# Fitting a minibinder to an acidic helix and an exposed strand

This site on an NlpC/P60 domain-containing protein from Alphaproteobacteria poses a mixed chemical problem. A helix rich in acidic side chains lies beside an exposed strand edge and a patch of nonpolar residues. A binder has to accommodate charge, backbone hydrogen bonds and oily surface on one small face. All structures and outcomes here are computed, so every effect on binding is a prediction rather than a measurement.

Target sequence: MDRLVGSYLMTPVDQTQFAGEGVGGNCVQASVASILDLPLSAVPHFLEAAPTPSEWELAFWDWCEERGIGLIRRSGEWIFDGYYLASGPSPRGVNHMVVYRDGVLAHDPHPSRAGVLEVRQTWVLAPLDPAAIRLRTAVSA

Starting minibinder, 84 residues: RFRLEVTNRETGRSITVVRKTFEILRRTLLEVRKRQPHELIEVLVRGKDGKYLKIVEKRALQLKPGESSTMYVGPIEIKVTRLN

A model of the two together, with the target as the first chain:
């Protein structure tokens, strides 16, 4: 996984919190940081940042919008060119988010690297602002 | 803030977009469409000026927070909700 032939552009970011700890695991924070080439600290832990943990998705939608990132969620598997996010059940019995590229798992921020058992949702990002092309650089917004 | 949900009732496939304004929502749909065509996005933006997306926007602007408006185009359900 960590060795990709010279075409690998994403810098993997691992999660630091896990299910059963605090408000829950930060796989979404880590997956978003990975796909955007940001340090973990530049992306909120959305379970923690939201008014309540159940509102984490709204916090994610808003964060992307504030940074000029278009975001669409699709039910089930959607194979997309380039990097995107996928979520579904994990072998650990909790919902999990990982990074995909061209229909293949690119990075699982969990130490197990086990991915998801099934892609139940696909999340596609697109820059809305030409300045947002710098999404893969250090924190800027 | 608006949530747009587009579902093919025959297949159960759906897309969801949540944005603060319809301008940003429209741009999101168009930018994702440029990267890869999607049948449910095409329903909204197909034709001159994106007829169905304009209809959805007009309905959405009349909603109070918490209200939804649903329309159908064949098997496709288009639901817009005003969240706040």
């Amino acid at each position: 996984m960590d060795r990709l032939v010279g075409s690998y552009l994403m810098t993997p970011v691992d999660q630091t919190q896990f299910a059963g700890e605090g408000v829950g695991g930060n796989c979404v924070q880590a997956s978003v940081a990975s796909i955007l080439d940001l340090p973990l600290s530049a992306v909120p832990h959305f379970l923690e940042a939201a008014p309540t943990p159940s509102e984490w998705e709204l916090a994610f939608w808003d964060w992307c919008e504030e940074r000029g990132i278009g975001l669409i969620r699709r039910s089930g598997e959607w194979i997309f060119d380039g990097y995107y996010l996928a979520s579904g059940p994990s072998p650990r019995g909790v919902n999990h988010m990982v990074v995909y590229r061209d229909g293949v798992l690119a990075h699982d921020p969990h130490p197990s690297r086990a991915g998801v058992l099934e892609v139940r949702q696909t999340w596609v990002l697109a820059p809305l602002d030409p300045a947002a092309i710098r999404l893969r650089t250090a924190v800027s917004a | 803030r608006f949530r747009l949900e587009v579902t093919n009732r025959e297949t159960g496939r759906s897309i969801t977009v949540v944005r603060k304004t319809f301008e940003i929502l429209r741009r999101t749909l168009l930018e994702v469409r440029k990267r890869q065509p999607h049948e449910l996005i095409e329903v909204l933006v197909r034709g001159k000026d994106g007829k169905y997306l304009k209809i959805v926007e007009k309905r959405a602007l009349q909603l109070k927070p918490g209200e939804s408006s649903t329309m159908y185009v064949g098997p496709i359900e288009i639901k817009v909700t005003r969240l706040n």

In the starting model, the binder's second strand pairs with the target strand at R73 and S75. Its first helix lies across target G70, I72 and V124, while binder R1 and K20 meet the acidic helix. Each mutant is made from the best design so far and compared with it, and substitutions carry forward only when the mutant is favored.

## 1. What does E31D do in the first helix?

Result: The calculation disfavors it. Aspartate keeps the charge of binder E31 but is one carbon shorter. It still touches target L128, although nearby binder R27 loses its hydrogen bond to that residue's backbone. The shorter reach may unsettle this edge of the interface.

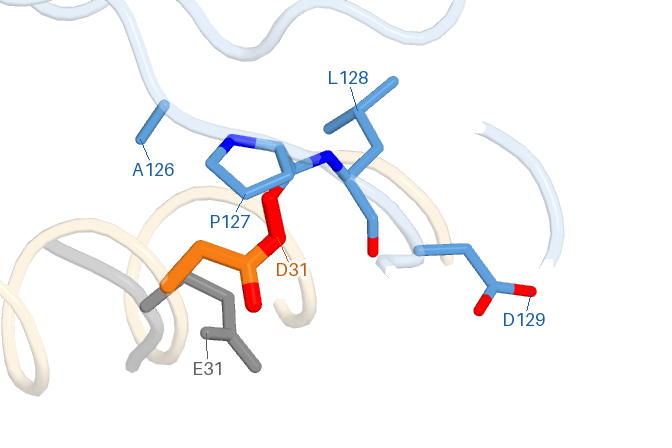
E31D near target L128, with the old side chain in gray, the new one in orange and target residues in blue. Each close-up shows one of several predicted models, with close polar atoms joined by dashes; a bond that most other predictions lack is treated as absent in the text.

## 2. How does R13E+V32Q fare?

Result: The pair is disfavored. On the binder's second strand, R13E removes a positive charge close to target R74 and touches target W78. In the helix, Q32 adds hydrogen bonds to the target backbone at G70 and V124. Placing a polar amide against target I72 and V124 may cost more than those bonds return, but neither substitution is tested alone.

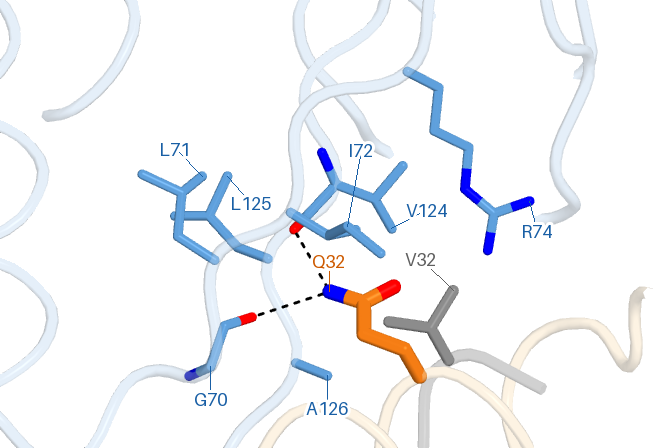
V32Q beside target G70, I72 and V124.

## 3. What happens with R1L at the binder's N-terminus?

Result: This mutant is disfavored by the calculation. Binder R1 forms a salt bridge with D62 on the target helix, whereas leucine finds no lasting partner. Losing that charge pair is the likely cost.

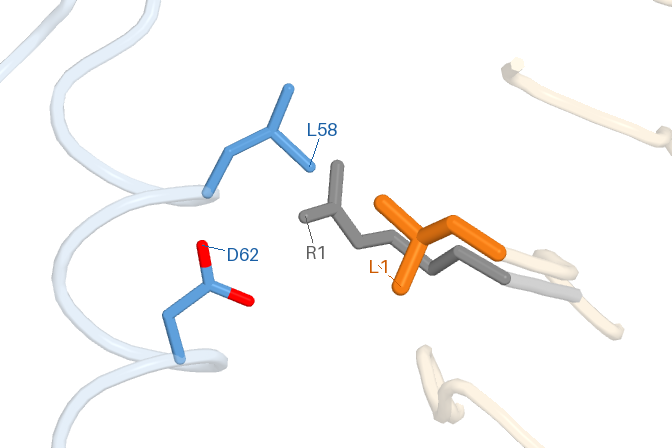
R1L with target L58 and D62.

## 4. How does H38E affect the design?

Result: The calculation has no clear preference, so H38 stays. This binder loop residue trades a hydrogen bond to target R74 for a salt bridge and still rests against target W78. Elsewhere, binder K20 loses its salt bridge to target E66, which may offset the gain.

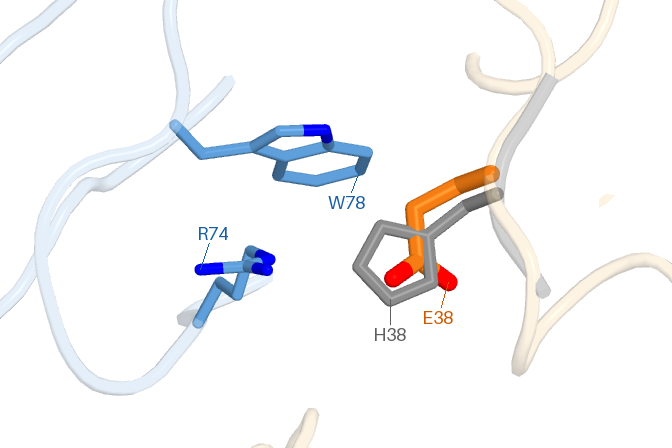
H38E with target R74 and W78.

## 5. What comes of R1I+R27Y?

Result: The combination is disfavored. Isoleucine gives up the salt bridge to target D62, and tyrosine in the first helix touches target L128 without arginine's hydrogen bond. Binder K20 and I24 also lose contacts with the acidic helix. Either substitution could be responsible.

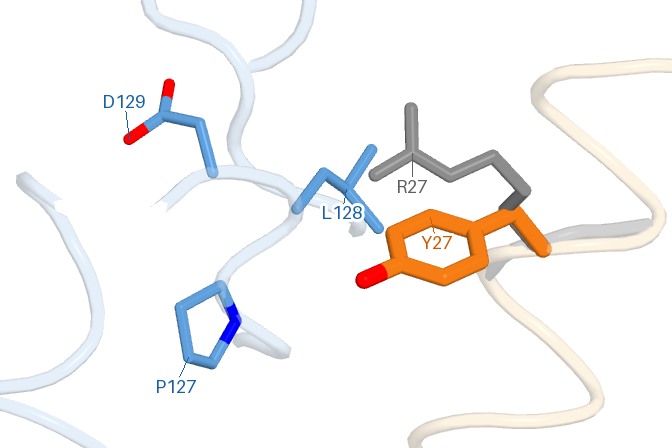
R27Y near target P127, L128 and D129.

## 6. Where does I15T+E31N land?

Result: It lands on the disfavored side. Threonine on the binder strand still lies against target I72 and R74, and binder N31 adds a hydrogen bond to the backbone of target L128. The contacts do not explain the outcome, though threonine offers less nonpolar surface and asparagine less reach.

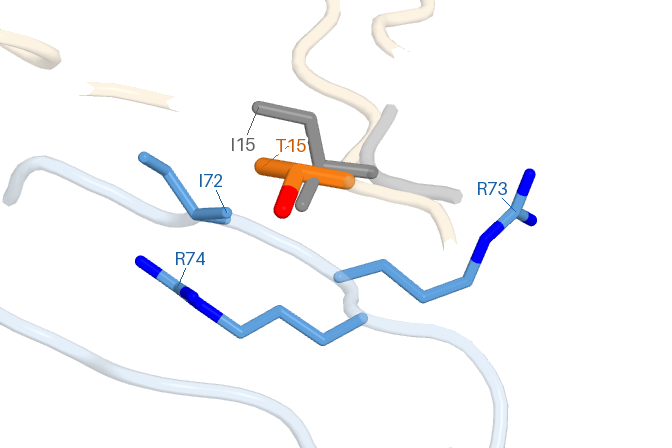
I15T against target I72, R73 and R74.

## 7. What is the effect of T21Y+V32L?

Result: The mutant is neither favored nor disfavored, and is set aside. Binder loop position 21, which only grazes target E65 as threonine, now hydrogen bonds to it through the backbone. Binder L32 keeps target I72 and exchanges target V124 for A126, plausibly an even trade of nonpolar contacts.

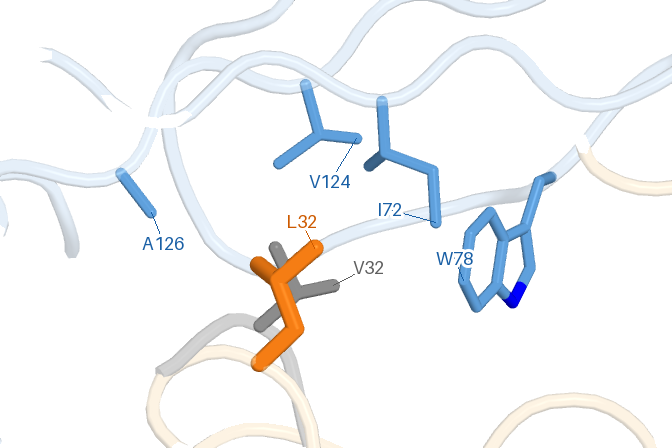
V32L among target I72, W78, V124 and A126.

## 8. What does the charge reversal E31R do?

Result: The calculation rates it about the same, and E31 is retained. Arginine keeps the contact with target L128 and adds a hydrogen bond to the backbone of target P127. Set beside E31D, this suggests that length matters more here than the sign of the charge.

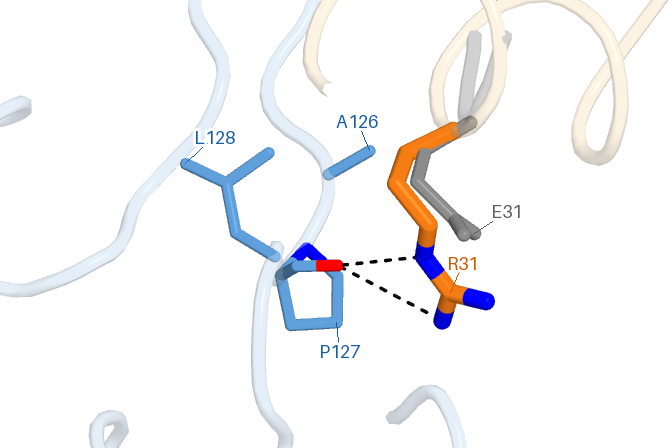
E31R near target A126, P127 and L128.

## 9. How does K20R play out?

Result: The calculation favors it, making this the best design so far. In the loop before the binder's first helix, lysine touches target D62 and E65 but forms a salt bridge only with target E66. Arginine bridges to both D62 and E66 while keeping the backbone hydrogen bond to E65. Its broad guanidinium group seems well suited to spanning two carboxylates a helical turn apart.

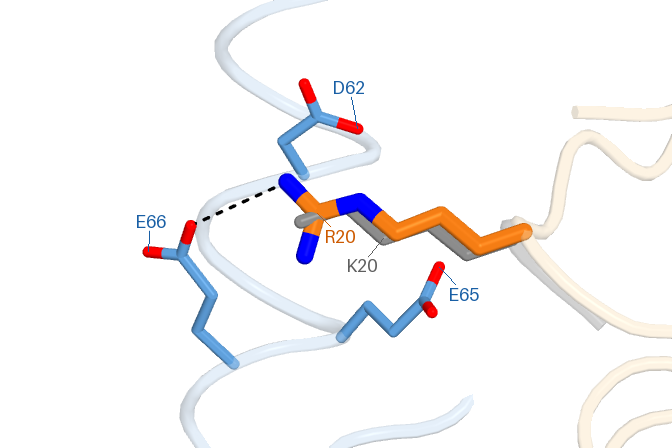
K20R facing target D62, E65 and E66.

## 10. With R20 in place, what does R1M do?

Result: It is strongly disfavored. In the best design so far, binder R1 lies against target L58 and pairs with target D62. Methionine can touch D62 but has no charge to offer, so a long, flexible side chain alone appears insufficient.

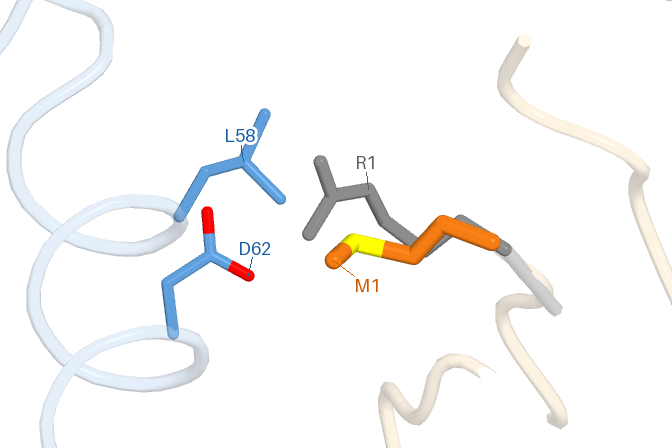
R1M with target L58 and D62.

## 11. What about R1M+Q62A?

Result: The calculation disfavors this pair. Methionine only brushes target L58 and D62, and the salt bridge is again missing. The binder's own position 62, in its third helix, has no stable target contact as glutamine or alanine. The contacts leave it unclear why the penalty is smaller than for R1M alone.

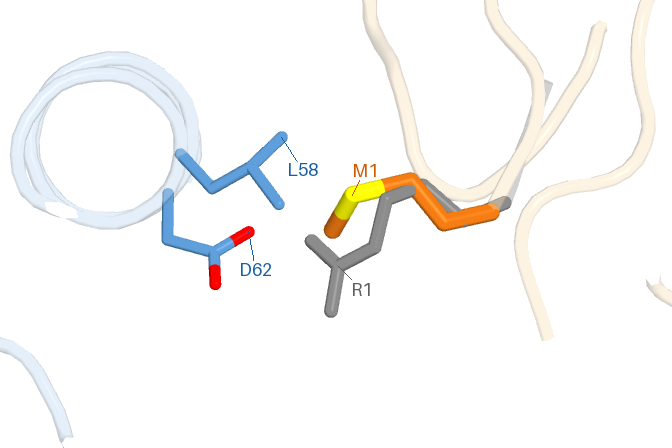
R1M in the double mutant, near target L58 and D62.

## 12. How does R1T+H38W compare?

Result: It is disfavored by a wide margin. Threonine loses the contacts with target L58 and D62. Tryptophan spreads across target R74, W78 and V124 but gives up histidine's hydrogen bond to R74. The loss of binder R1 could account for the outcome, leaving the effect of tryptophan uncertain.

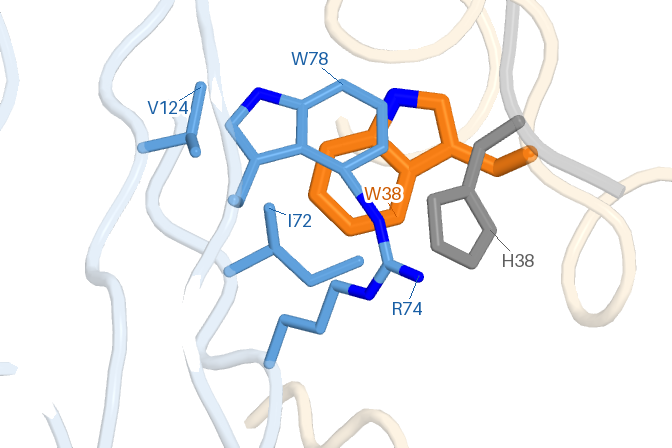
H38W among target I72, R74, W78 and V124.

## 13. What follows from I15Y+H38Q?

Result: The calculation strongly disfavors the mutant. Binder Y15 keeps the same target neighbors, I72 and R74, while binder Q38 loses both the hydrogen bond to R74 and the contact with target W78. Binder T28 also parts from target I72. Crowding by tyrosine, loss of the histidine contacts, or both may contribute.

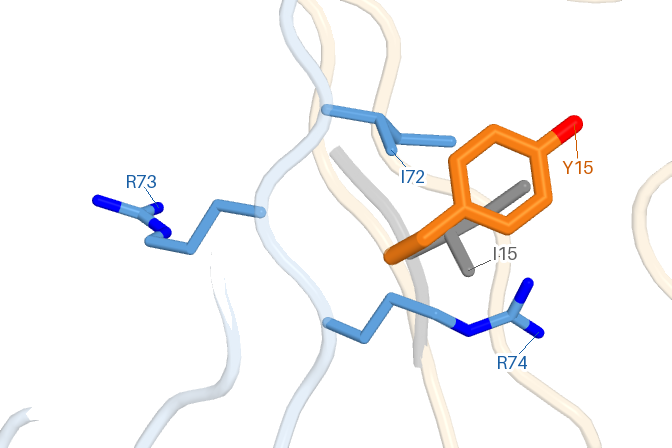
I15Y against target I72, R73 and R74.

## 14. What does R27V+R35N do to the first helix?

Result: This pair is heavily disfavored. The two binder arginines hydrogen bond to the target backbone, R27 at L128 and R35 at Y83 and L125. Their shorter replacements make none of these bonds, and binder T28 and V32 lose nonpolar contacts too. The helix may depend on at least one of these long side chains to stay seated.

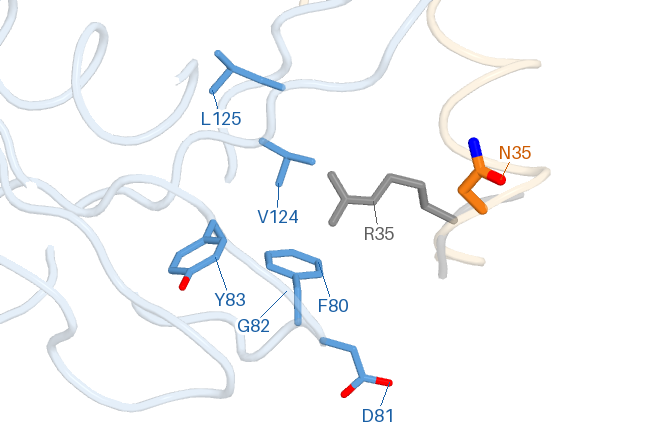
R35N near target F80, Y83, V124 and L125.

## 15. How does R1T fare on its own?

Result: It is strongly disfavored by the calculation. Small, neutral threonine keeps neither the salt bridge to target D62 nor the packing against target L58. R1T is therefore enough to cause a large penalty without H38W.

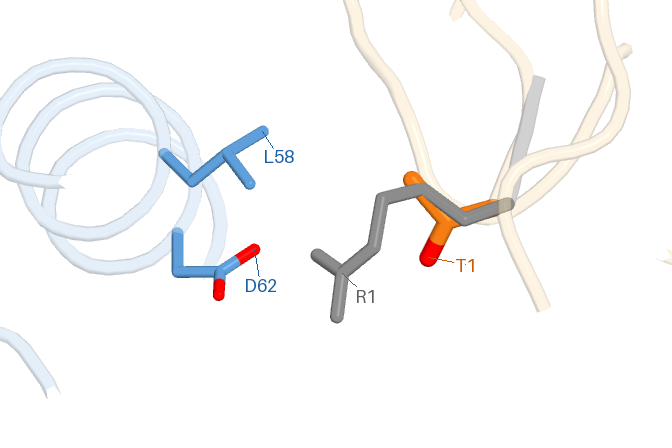
R1T with target L58 and D62.

## 16. What does E31D do alongside R20?

Result: It is disfavored here as well. This time aspartate loses target L128 and only skims target A126, while binder R27 loses both its packing and its hydrogen bond at L128. That again fits a need for reach at binder position 31.

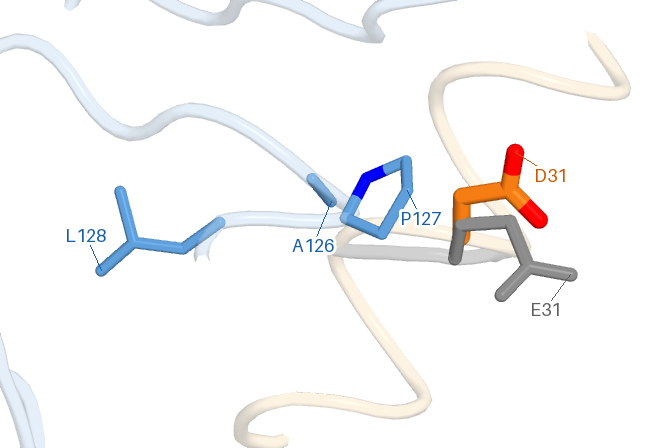
E31D near target A126, P127 and L128.

## 17. What happens with R19V+I24F?

Result: The pair is favored and becomes the best design so far. In the binder's first helix, I24 touches only target E65, whereas phenylalanine also covers target G68, I69, G70 and L128. On the binder strand, valine gives up R19's contact with target G70 and its hydrogen bond to the backbone of target I69.

Glycines leave backbone exposed for a flat ring to lie on, and the smaller valine may make room for that ring. Because the substitutions arrive together, neither can take sole credit.

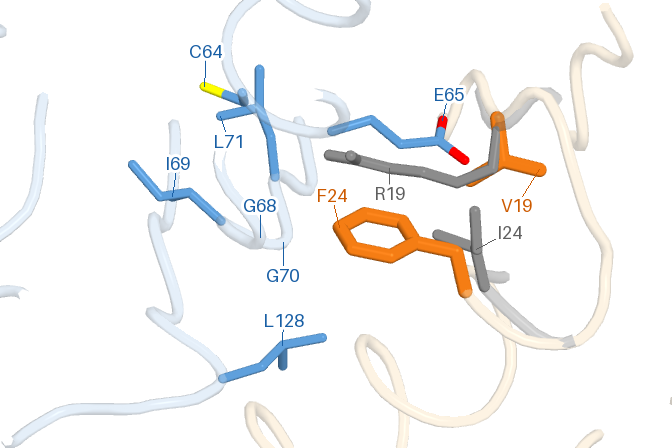
R19V+I24F near target E65, G68, I69, G70 and L128.

## 18. What difference does V19F make?

Result: The calculation is essentially indifferent, so V19 stays. Either side chain makes only glancing contact with target E65, suggesting that the extra bulk finds little use. Binder R27 regains a hydrogen bond to target L128 that the previous mutant lacks, with no clear net benefit.

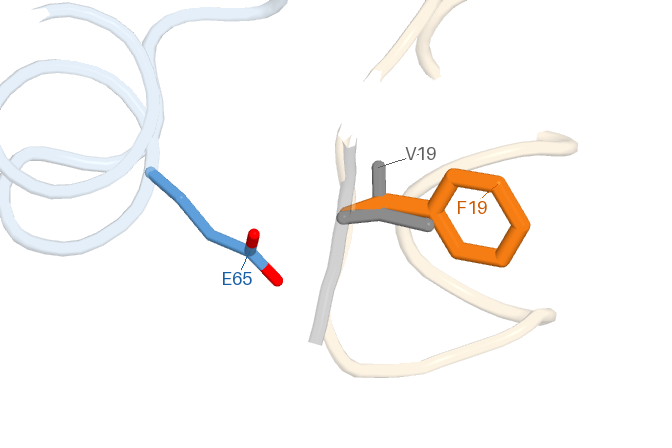
V19F beside target E65.

## What this target wants from a binder

The best design overall is mutant 17, which carries R19V+K20R+I24F. The calculation strongly favors it over the start, and its interface is predicted with confidence.

Final sequence: RFRLEVTNRETGRSITVVVRTFEFLRRTLLEVRKRQPHELIEVLVRGKDGKYLKIVEKRALQLKPGESSTMYVGPIEIKVTRLN

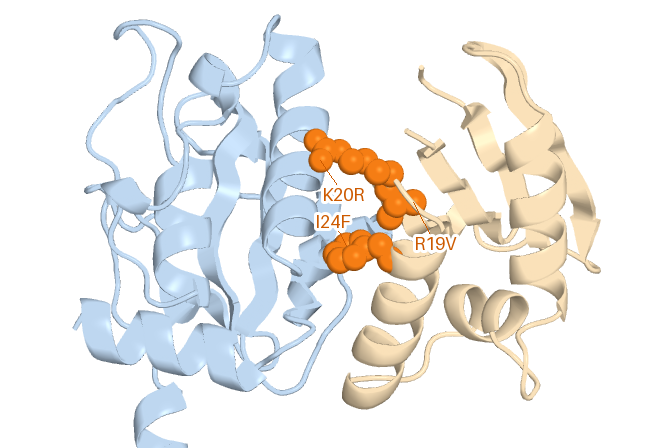
The final complex, with the target in pale blue, the binder in pale orange and the side chains changed by R19V+K20R+I24F as orange spheres.

At the acidic helix, the predictions favor arginine at binder positions 1 and 20, pairing with target D62 and, for R20, E66 as well. Every mutant with a neutral residue at position 1 is disfavored. Over the target's G68 to G70 stretch, they favor binder F24 together with V19, although position 19 also tolerates phenylalanine.

Binder S14 and T16 pair with the target strand in the models, but neither is varied. Around target I72, the predictions support keeping branched, nonpolar side chains at binder positions 15 and 32, with the caveat that alternatives appear only in double mutants. Binder position 38 accepts histidine or glutamate as a polar partner for target R74.

Along the binder's first helix, the predictions favor keeping R27 and R35 and a long side chain of either charge at position 31. They argue against shortening these residues, and against assuming that an added hydrogen bond will by itself improve predicted binding.